# Minibinder design against an antibiotic biosynthesis monooxygenase

A site made largely of loops poses an awkward chemical problem: exposed backbone, charged side chains and hydrophobic groups lie close together, and a binder has to bury the greasy parts without stranding the polar ones. Here that surface belonged to an antibiotic biosynthesis monooxygenase from Hyphomicrobiales, and the binder was a helical protein of 83 residues.

Target sequence, possibly a single domain: MRKSTLRCRSGHGYGRCRETERAITEHSVRRSEVSQVTNIAFIRARSGRSEELGRRLLDLVVPSRQEPGCINYDVHRSDIDADLWCVYENWRSADDLAAHFDLPHMRAFVADVPELVDGDLDLRRFLMMSEPAPWRL

Starting binder: VEAEFLYRLRPLEYVPNEDVKEMAKKYVKKILEESKGLSKEKKREGFDEFIVAANKAIYEAPDDIEKAVKIFEEGLEEFRRVQ

This is the structural model for those sequences.
Amino acid sequence: MRKSTLRCRSGHGYGRCRETERAITEHSVRRSEVSQVTNIAFIRARSGRSEELGRRLLDLVVPSRQEPGCINYDVHRSDIDADLWCVYENWRSADDLAAHFDLPHMRAFVADVPELVDGDLDLRRFLMMSEPAPWRL
Amino acid sequence: VEAEFLYRLRPLEYVPNEDVKEMAKKYVKKILEESKGLSKEKKREGFDEFIVAANKAIYEAPDDIEKAVKIFEEGLEEFRRVQ
Repeated sequence: MRKSTLRCRSGHGYGRCRETERAITEHSVRRSEVSQVTNIAFIRARSGRSEELGRRLLDLVVPSRQEPGCINYDVHRSDIDADLWCVYENWRSADDLAAHFDLPHMRAFVADVPELVDGDLDLRRFLMMSEPAPWRL
Repeated sequence: VEAEFLYRLRPLEYVPNEDVKEMAKKYVKKILEESKGLSKEKKREGFDEFIVAANKAIYEAPDDIEKAVKIFEEGLEEFRRVQ
């Protein structure tokens, strides 16, 4: 049986992904004056709370997309694990992402996390290395 | 710069009113054309102004063509103003 402490895909032990992530961030900063960041939140519902968690996550979409630093904010539900949710987000800068967590809609959601979420929010930071897919006009 | 602009506009694909969506595309094409020759900094500044309008239209007028057009026109004016 696999344990919840599976090792990072970088081939290093648990927790070593931070060093890889920092190295990637440093290279990307050299190429971009305004460093866009990706945040992927993995969120597991407490038993029996998945539908309410989903509703609360969907309620964040419009106000988050209205933030000037938000590039996209997309809520997903696992198609094989009904309790697992994912929010895929891109932000103009790390400062914009930090500001997002200080806004009333996010503060209200975070206050409800102990009731809705099993454990903590699992937030993982990335840099988009491919060109973004443009809107087809 | 243009690719980022178009990426940030993708939520417009999902507005329920097809006339709002098509009008948004018309304004975006006009902005792209008018931006030719601008520096990256000027393009970004102007594009950011229209992105504000696009987000406002999605929230306030996703199914109201008259209101959405007013919002897009305001965004085009702001794009032009910062040139």

Every structure and binding outcome below came from prediction, not experiment. Each candidate was made from the incumbent, the best design up to that point, and compared with it. Residues belong to the binder unless marked as the target's.

## 1. Y59→Q/E73→R

The first candidate changed Y59 in helix 3 and E73 in helix 4. Neither had assignable contacts, since the starting binder could not be placed reliably. Predicted affinity increased, and both mutations were kept. Q59 lay against target V62 and hydrogen-bonded to target Q66, while R73 made no lasting contact. The amide may have helped anchor helix 3, though neither mutation was tested alone.

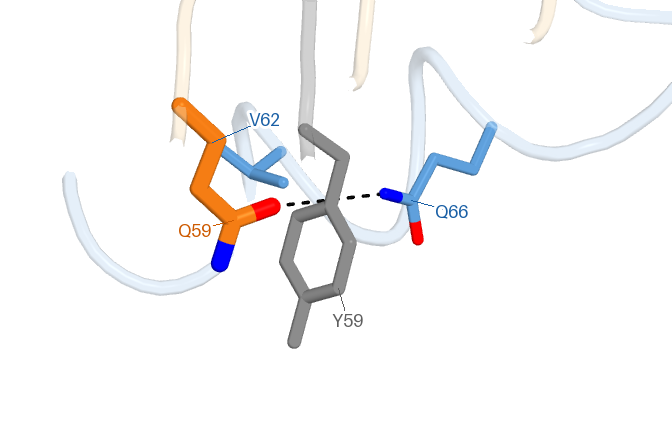
Y59→Q beside target V62 and Q66, with the old side chain gray, the new one orange and target residues blue. Each close-up shows one of several predicted models, with close polar atoms joined by dashes; the text follows the consensus of the predictions, so the two can differ.

## 2. R10→V/P11→Q/E13→Y

In helix 1, R10 had rested on target A133, P134 and W135, P11 had touched target R65, and E13 had hydrogen-bonded to target W135. The candidate was expected to be a much weaker binder. No reliable complex emerged, perhaps because the contacts around the target's tryptophan were disturbed together.

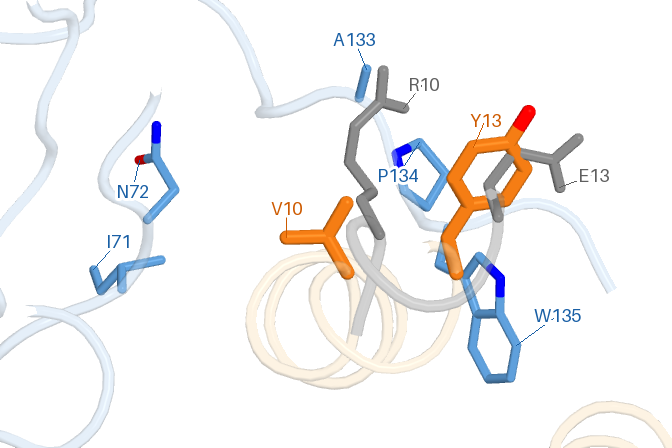
R10→V/E13→Y near target A133, P134 and W135.

## 3. R8→Y/P11→K

R8 in helix 1 had touched target I71 and hydrogen-bonded to the backbone of target C70, but sat near the like charge of target R92. P11 had met target R65. The pair was predicted to improve binding and was carried forward.

Y8 still touched target I71, and K11 hydrogen-bonded to the backbone of target R65, E67 and C70. Y14 gained contact with target R65, and N55 shifted its hydrogen bond to the backbone of target P68. Reduced repulsion and an ammonium group suited to exposed carbonyls could both have contributed.

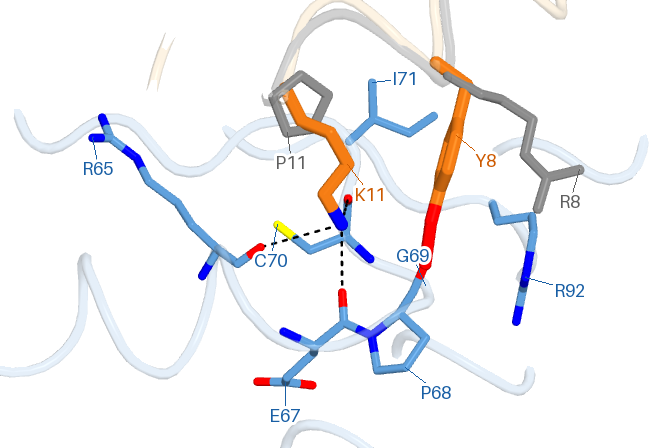
R8→Y/P11→K near target R65, E67, C70, I71 and R92, with the old binder laid onto the new pose.

## 4. A3→L/L12→F

Both mutations enlarged helix 1 side chains: A3 had grazed target P132, and L12 had leaned on target W135. Predicted affinity decreased sharply. The binder had no dependable placement, and the earlier contacts did not explain why.

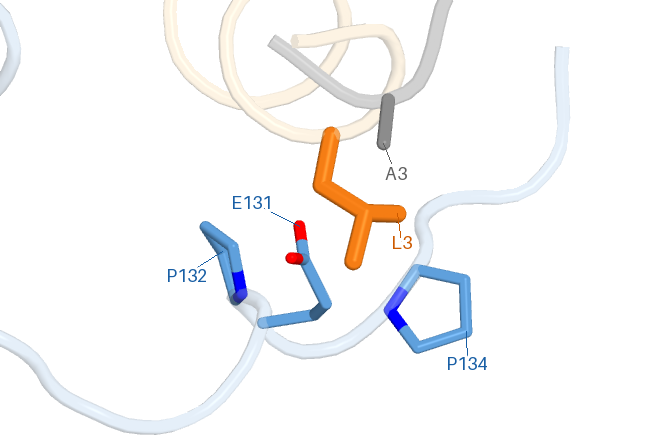
A3→L beside target E131, P132 and P134.

## 5. E13→R/V28→I

E13 had both packed against and hydrogen-bonded to target W135, while V28 in helix 2 had touched target L137. These mutations were predicted to impair binding severely, leaving no trustworthy complex. Arginine cannot accept a hydrogen bond from an indole NH as glutamate can, but extra bulk at position 28 may also have mattered.

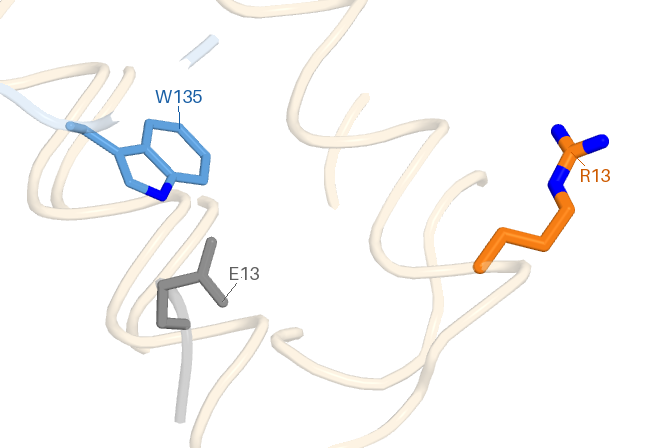
E13→R beside target W135, with the variant overlaid on the incumbent's pose.

## 6. L6→F/Y14→W

In helix 1, L6 had nestled among target P134, W135 and L137, its backbone hydrogen-bonded to the tryptophan's backbone. Y14 had touched target R65 and hydrogen-bonded to target D74. A far weaker binder was expected, and its position was unresolved. Either larger ring might have crowded the interface.

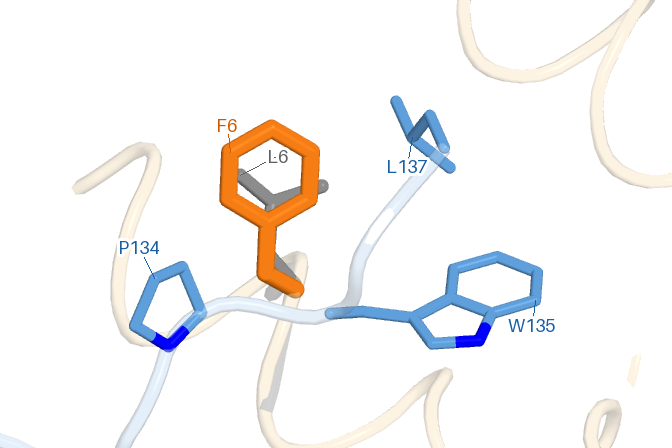
L6→F among target P134, W135 and L137, superposed on the incumbent's pose.

## 7. Y8→F/Y14→D

Y8, which had lain against target I71, lost its hydroxyl, and Y14, the partner of target R65 and D74, became acidic. Predicted affinity fell steeply, with no convincing binding mode. Repulsion between D14 and target D74 was plausible, though its effect could not be separated from that of F8.

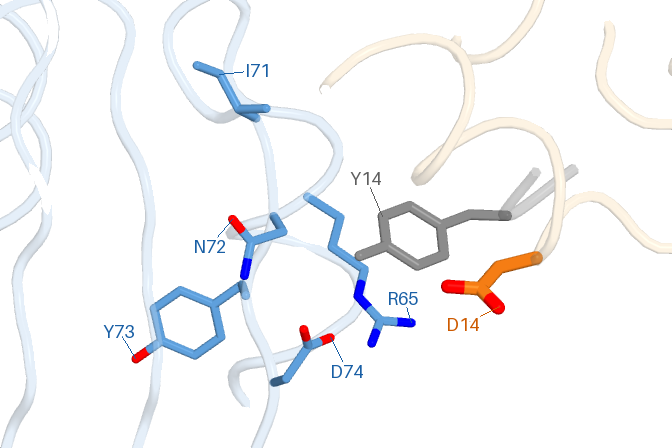
Y14→D near target R65, N72 and D74, overlaid on the incumbent's pose.

## 8. A3→L/Y14→A/K40→E

A3 had only brushed target P132, Y14 had engaged target R65 and D74, and K40 in helix 3 had lacked a steady target partner. The combination was predicted to impair binding greatly. Without a reliable complex, the loss could not be traced to any one mutation.

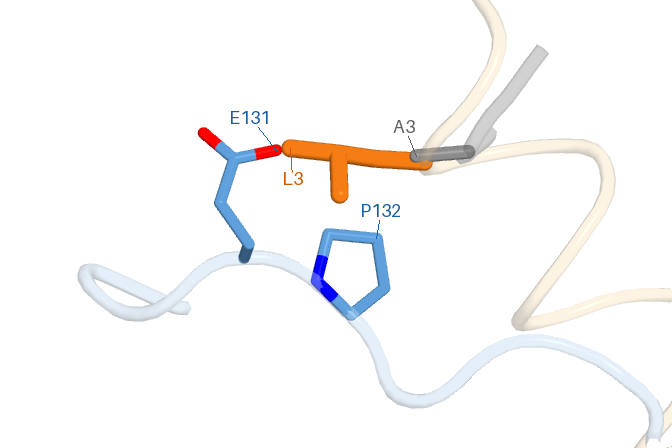
A3→L near target E131 and P132, placed in the incumbent's pose.

## 9. E13→K/A24→K

Lysines replaced E13, which had hydrogen-bonded to target W135, and A24 in helix 2, which had just reached the same residue. This candidate was expected to be a much weaker binder and could not be placed with confidence. Long, positive side chains probably suited the tryptophan's surroundings poorly, echoing candidate 5.

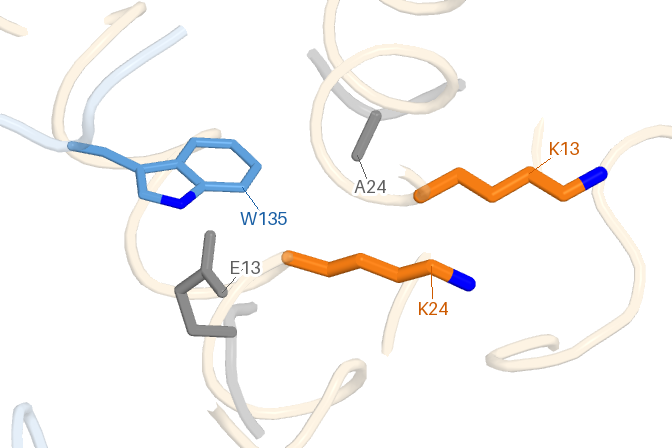
E13→K/A24→K around target W135, superposed on the incumbent's pose.

## 10. K11→F/Y14→D

K11 had hydrogen-bonded to the backbone of target R65, E67 and C70, and Y14 to target D74. Predicted affinity decreased greatly, and no clear binding mode remained. A phenyl ring offers carbonyls no conventional hydrogen bond, and D14 may again have been repelled by the target's aspartate.

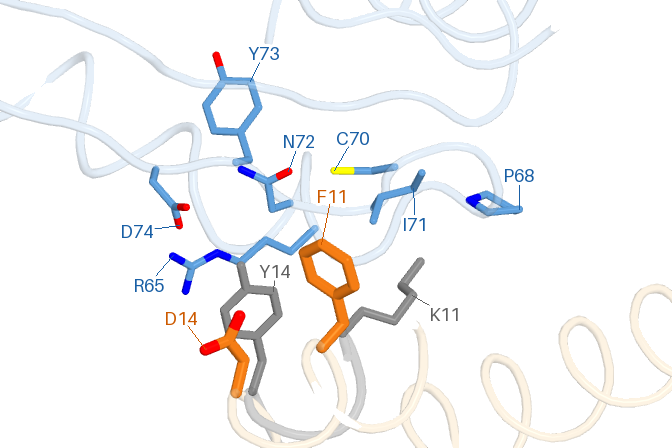
K11→F/Y14→D near target R65, C70 and D74, overlaid on the incumbent's pose.

## 11. L12→P/Y14→H

L12 had rested against target W135, and Y14 had met target R65 and D74. The mutations were predicted to impair binding heavily, with no credible placement. Proline lacks a backbone NH and may have distorted this end of helix 1, although the histidine could have shared responsibility.

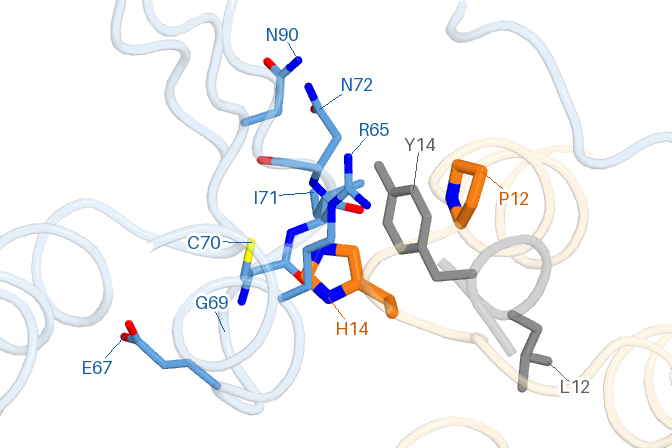
L12→P/Y14→H with target R65, I71 and N72, shown in the incumbent's pose.

## 12. L12→F/M23→K/I51→A

Of these residues, only L12 had steadily touched the target, at its W135; M23 lay in helix 2 and I51 in helix 3. Predicted affinity dropped sharply, and the complex was undefined. Interface contacts gave no explanation, but replacing the hydrophobic M23 and I51 might have loosened the binder's own fold.

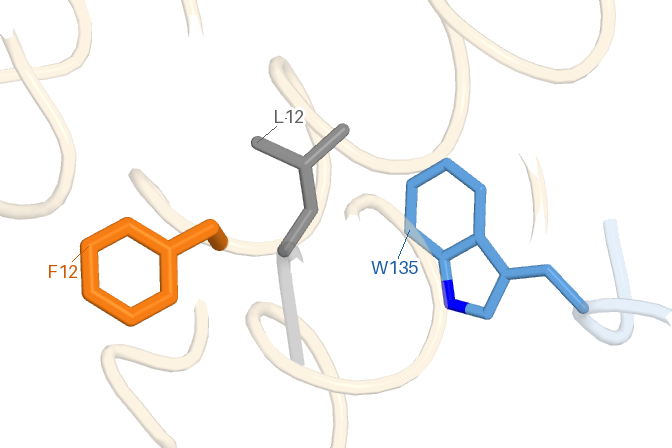
L12→F beside target W135, laid onto the incumbent's pose.

## 13. R10→L/V28→M

R10 had lain along target P134 and W135, and V28 against target L137. The result was expected to be a far weaker binder, without a settled position. Leucine may have lacked arginine's reach across the rings, or methionine may have fitted poorly where compact valine had sat.

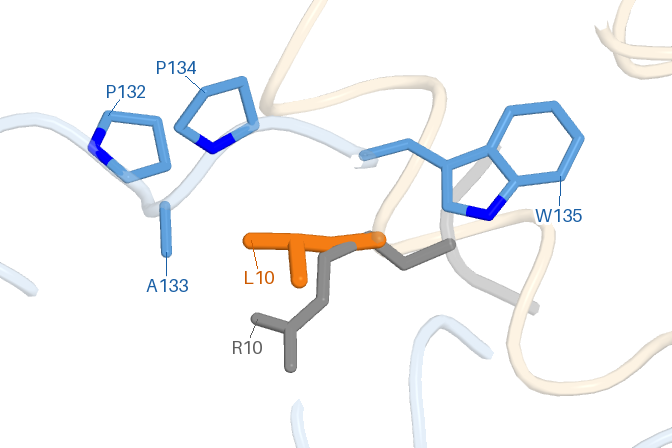
R10→L near target A133, P134 and W135, superposed on the incumbent's pose.

## 14. L12→F/K40→E

L12 had contacted target W135, whereas K40 had made no persistent target contact. Predicted affinity increased, and this candidate became the incumbent. F12 stayed against the tryptophan, and E40 found no target partner. R10, K11 and Y14 gained packing with target A133, I71 and N72 respectively, while L6 lost target L137 and N55 lost its hydrogen bond to target P68.

Aromatic packing may have helped, as might the altered charge. Both mutations had appeared in rejected candidates, so their value apparently depended on the changes accompanying them.

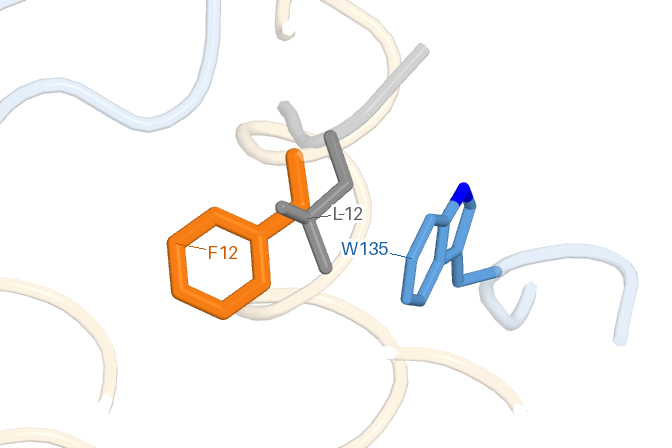
L12→F beside target W135.

## 15. Y8→E/K11→D

Y8 had touched target I71 and R92 and hydrogen-bonded to the backbone of target P68, while K11 had bonded to neighboring target backbone. Making both acidic was predicted to impair binding severely. No reliable complex formed in the model, probably because carboxylates cannot donate hydrogen bonds to the loop's carbonyls.

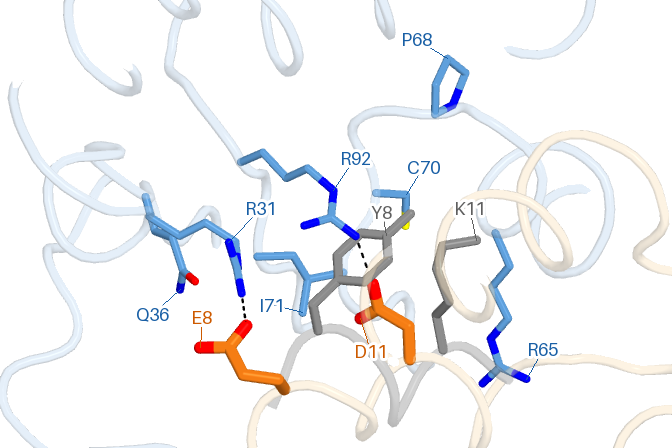
Y8→E/K11→D near target R65, P68, C70, I71 and R92.

## 16. K11→R/E13→Y

K11 had bonded to the backbone of target R65, E67 and C70, and E13 to target W135. Predicted affinity decreased greatly. R11 preserved those backbone bonds, but Y13 scarcely reached the tryptophan, and K25 lost its hydrogen bond to the backbone of target R136. Position 13 seemed the likelier cause, consistent with candidates 2, 5 and 9.

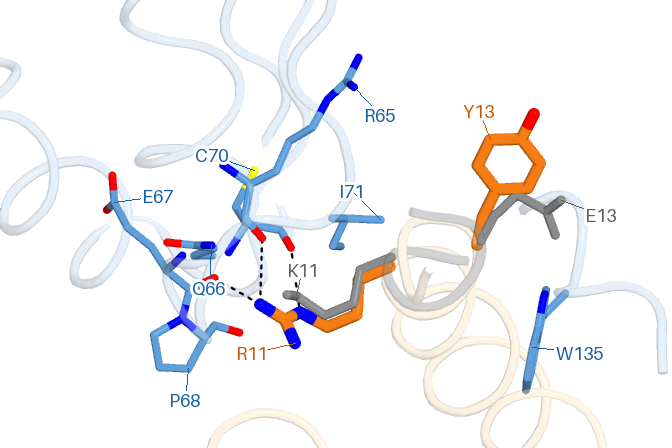
K11→R/E13→Y with target R65, E67, C70 and W135.

## 17. Y7→F/K11→R

Y7 in helix 1 had sat among target Q36, I71, N90, M128 and P132, hydrogen-bonding to the asparagine. K11 had held the backbone of target R65, E67 and C70. The candidate was expected to be a weaker binder. F7 kept the packing without the hydrogen bond, R11 no longer engaged target R65 or I71, and K21 lost target W135. Several small losses may have added up.

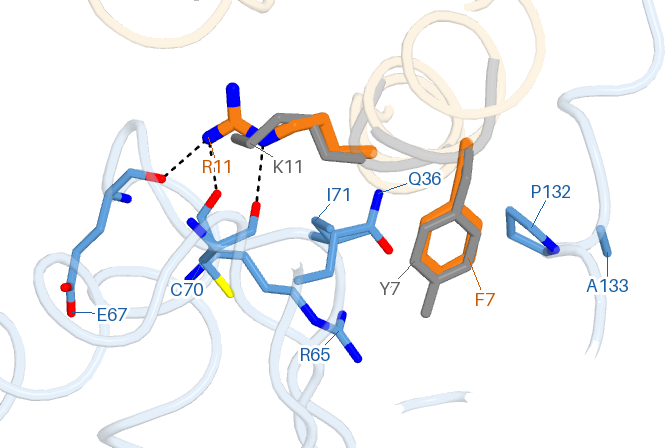
Y7→F/K11→R near target Q36, E67, C70, I71 and P132.

## 18. A3→L/Y14→A/A54→I

A3 had skimmed target E131 and P132. Y14 had touched target R65 and N72 and hydrogen-bonded to target D74 and the backbone of target Y73. A54 in helix 3 had no regular target contact. The mutations were predicted to impair binding greatly.

L3 packed against target E131, P132 and P134, and D48 gained a salt bridge to target R92, but neither A14 nor I54 held the target. Bulk at position 54 may have disturbed helix packing, leaving the loss of the tyrosine uncompensated.

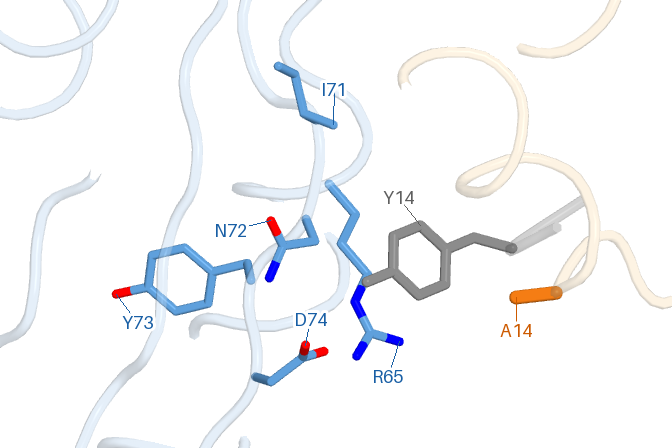
Y14→A near target R65, N72, Y73 and D74.

## 19. A3→L/Y14→A/E49→K

As before, A3 had grazed target E131 and P132, and Y14 had engaged target R65, N72, Y73 and D74. E49 in helix 3 had no stable target partner. This candidate was expected to be a stronger binder and replaced the incumbent.

L3 again lay against target E131, P132 and P134, A14 touched target R65, and K49 made no steady contact. L6 regained target L137, R10 hydrogen-bonded to the backbone of target A133, and E13 packed against target W135, although Y7 lost target N90 and Y8 lost target I71. A closer fit to the target's C-terminal loop may have outweighed the losses. Only positions 49 and 54 distinguished this candidate from the previous one, so residues outside the interface separated the outcomes, by a mechanism the contacts did not reveal.

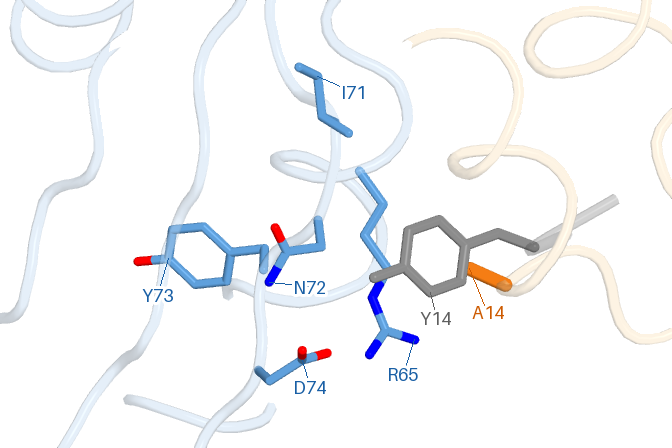
Y14→A beside target R65, I71, N72 and D74.

## The final design

Candidate 19 was the best overall, with predicted affinity far above that of the start and a confidently modelled interface. It carried A3→L/R8→Y/P11→K/L12→F/Y14→A/K40→E/E49→K/Y59→Q/E73→R.

Final sequence: VELEFLYYLRKFEAVPNEDVKEMAKKYVKKILEESKGLSEEKKREGFDKFIVAANKAIQEAPDDIEKAVKIFREGLEEFRRVQ

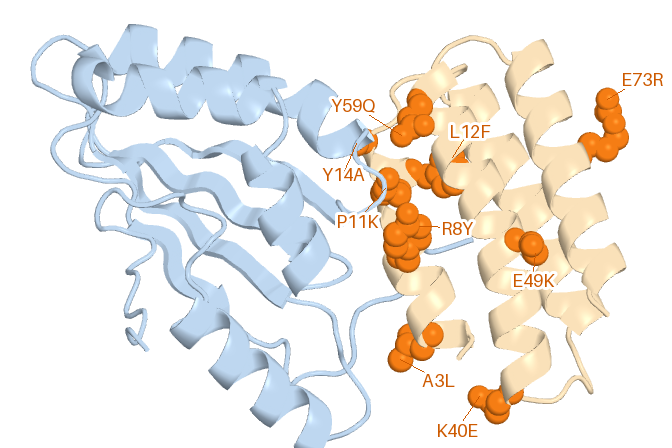
The final complex, with the target pale blue, the binder pale orange and side chains that differ from the start as orange spheres.

## What the target wanted from a binder

The predictions favored an interface carried by helix 1. Along the target's C-terminal loop, this meant leucines at 3 and 6 against the prolines, with L9, a long R10, an aromatic F12 and an acidic E13 around target W135. Helix 2 added a small A24 beside the tryptophan, and K25, a compact V28 and K29 against target L137.

Around target P68, they favored side chains able to donate hydrogen bonds to backbone: Y8, K11 and Q59, supported by packing from N55. The ring of Y7 bridged the two regions. Position 14 could be tyrosine or, in the right background, alanine.

The predictions disfavored candidates that replaced R10 or E13, put acids at 8, 11 or 14, exchanged K11 even for arginine, placed proline at 12, or enlarged 6, 24, 28 or 54. Because every candidate combined mutations, these preferences remained inferences, and a mutation rejected in one combination sometimes succeeded in another.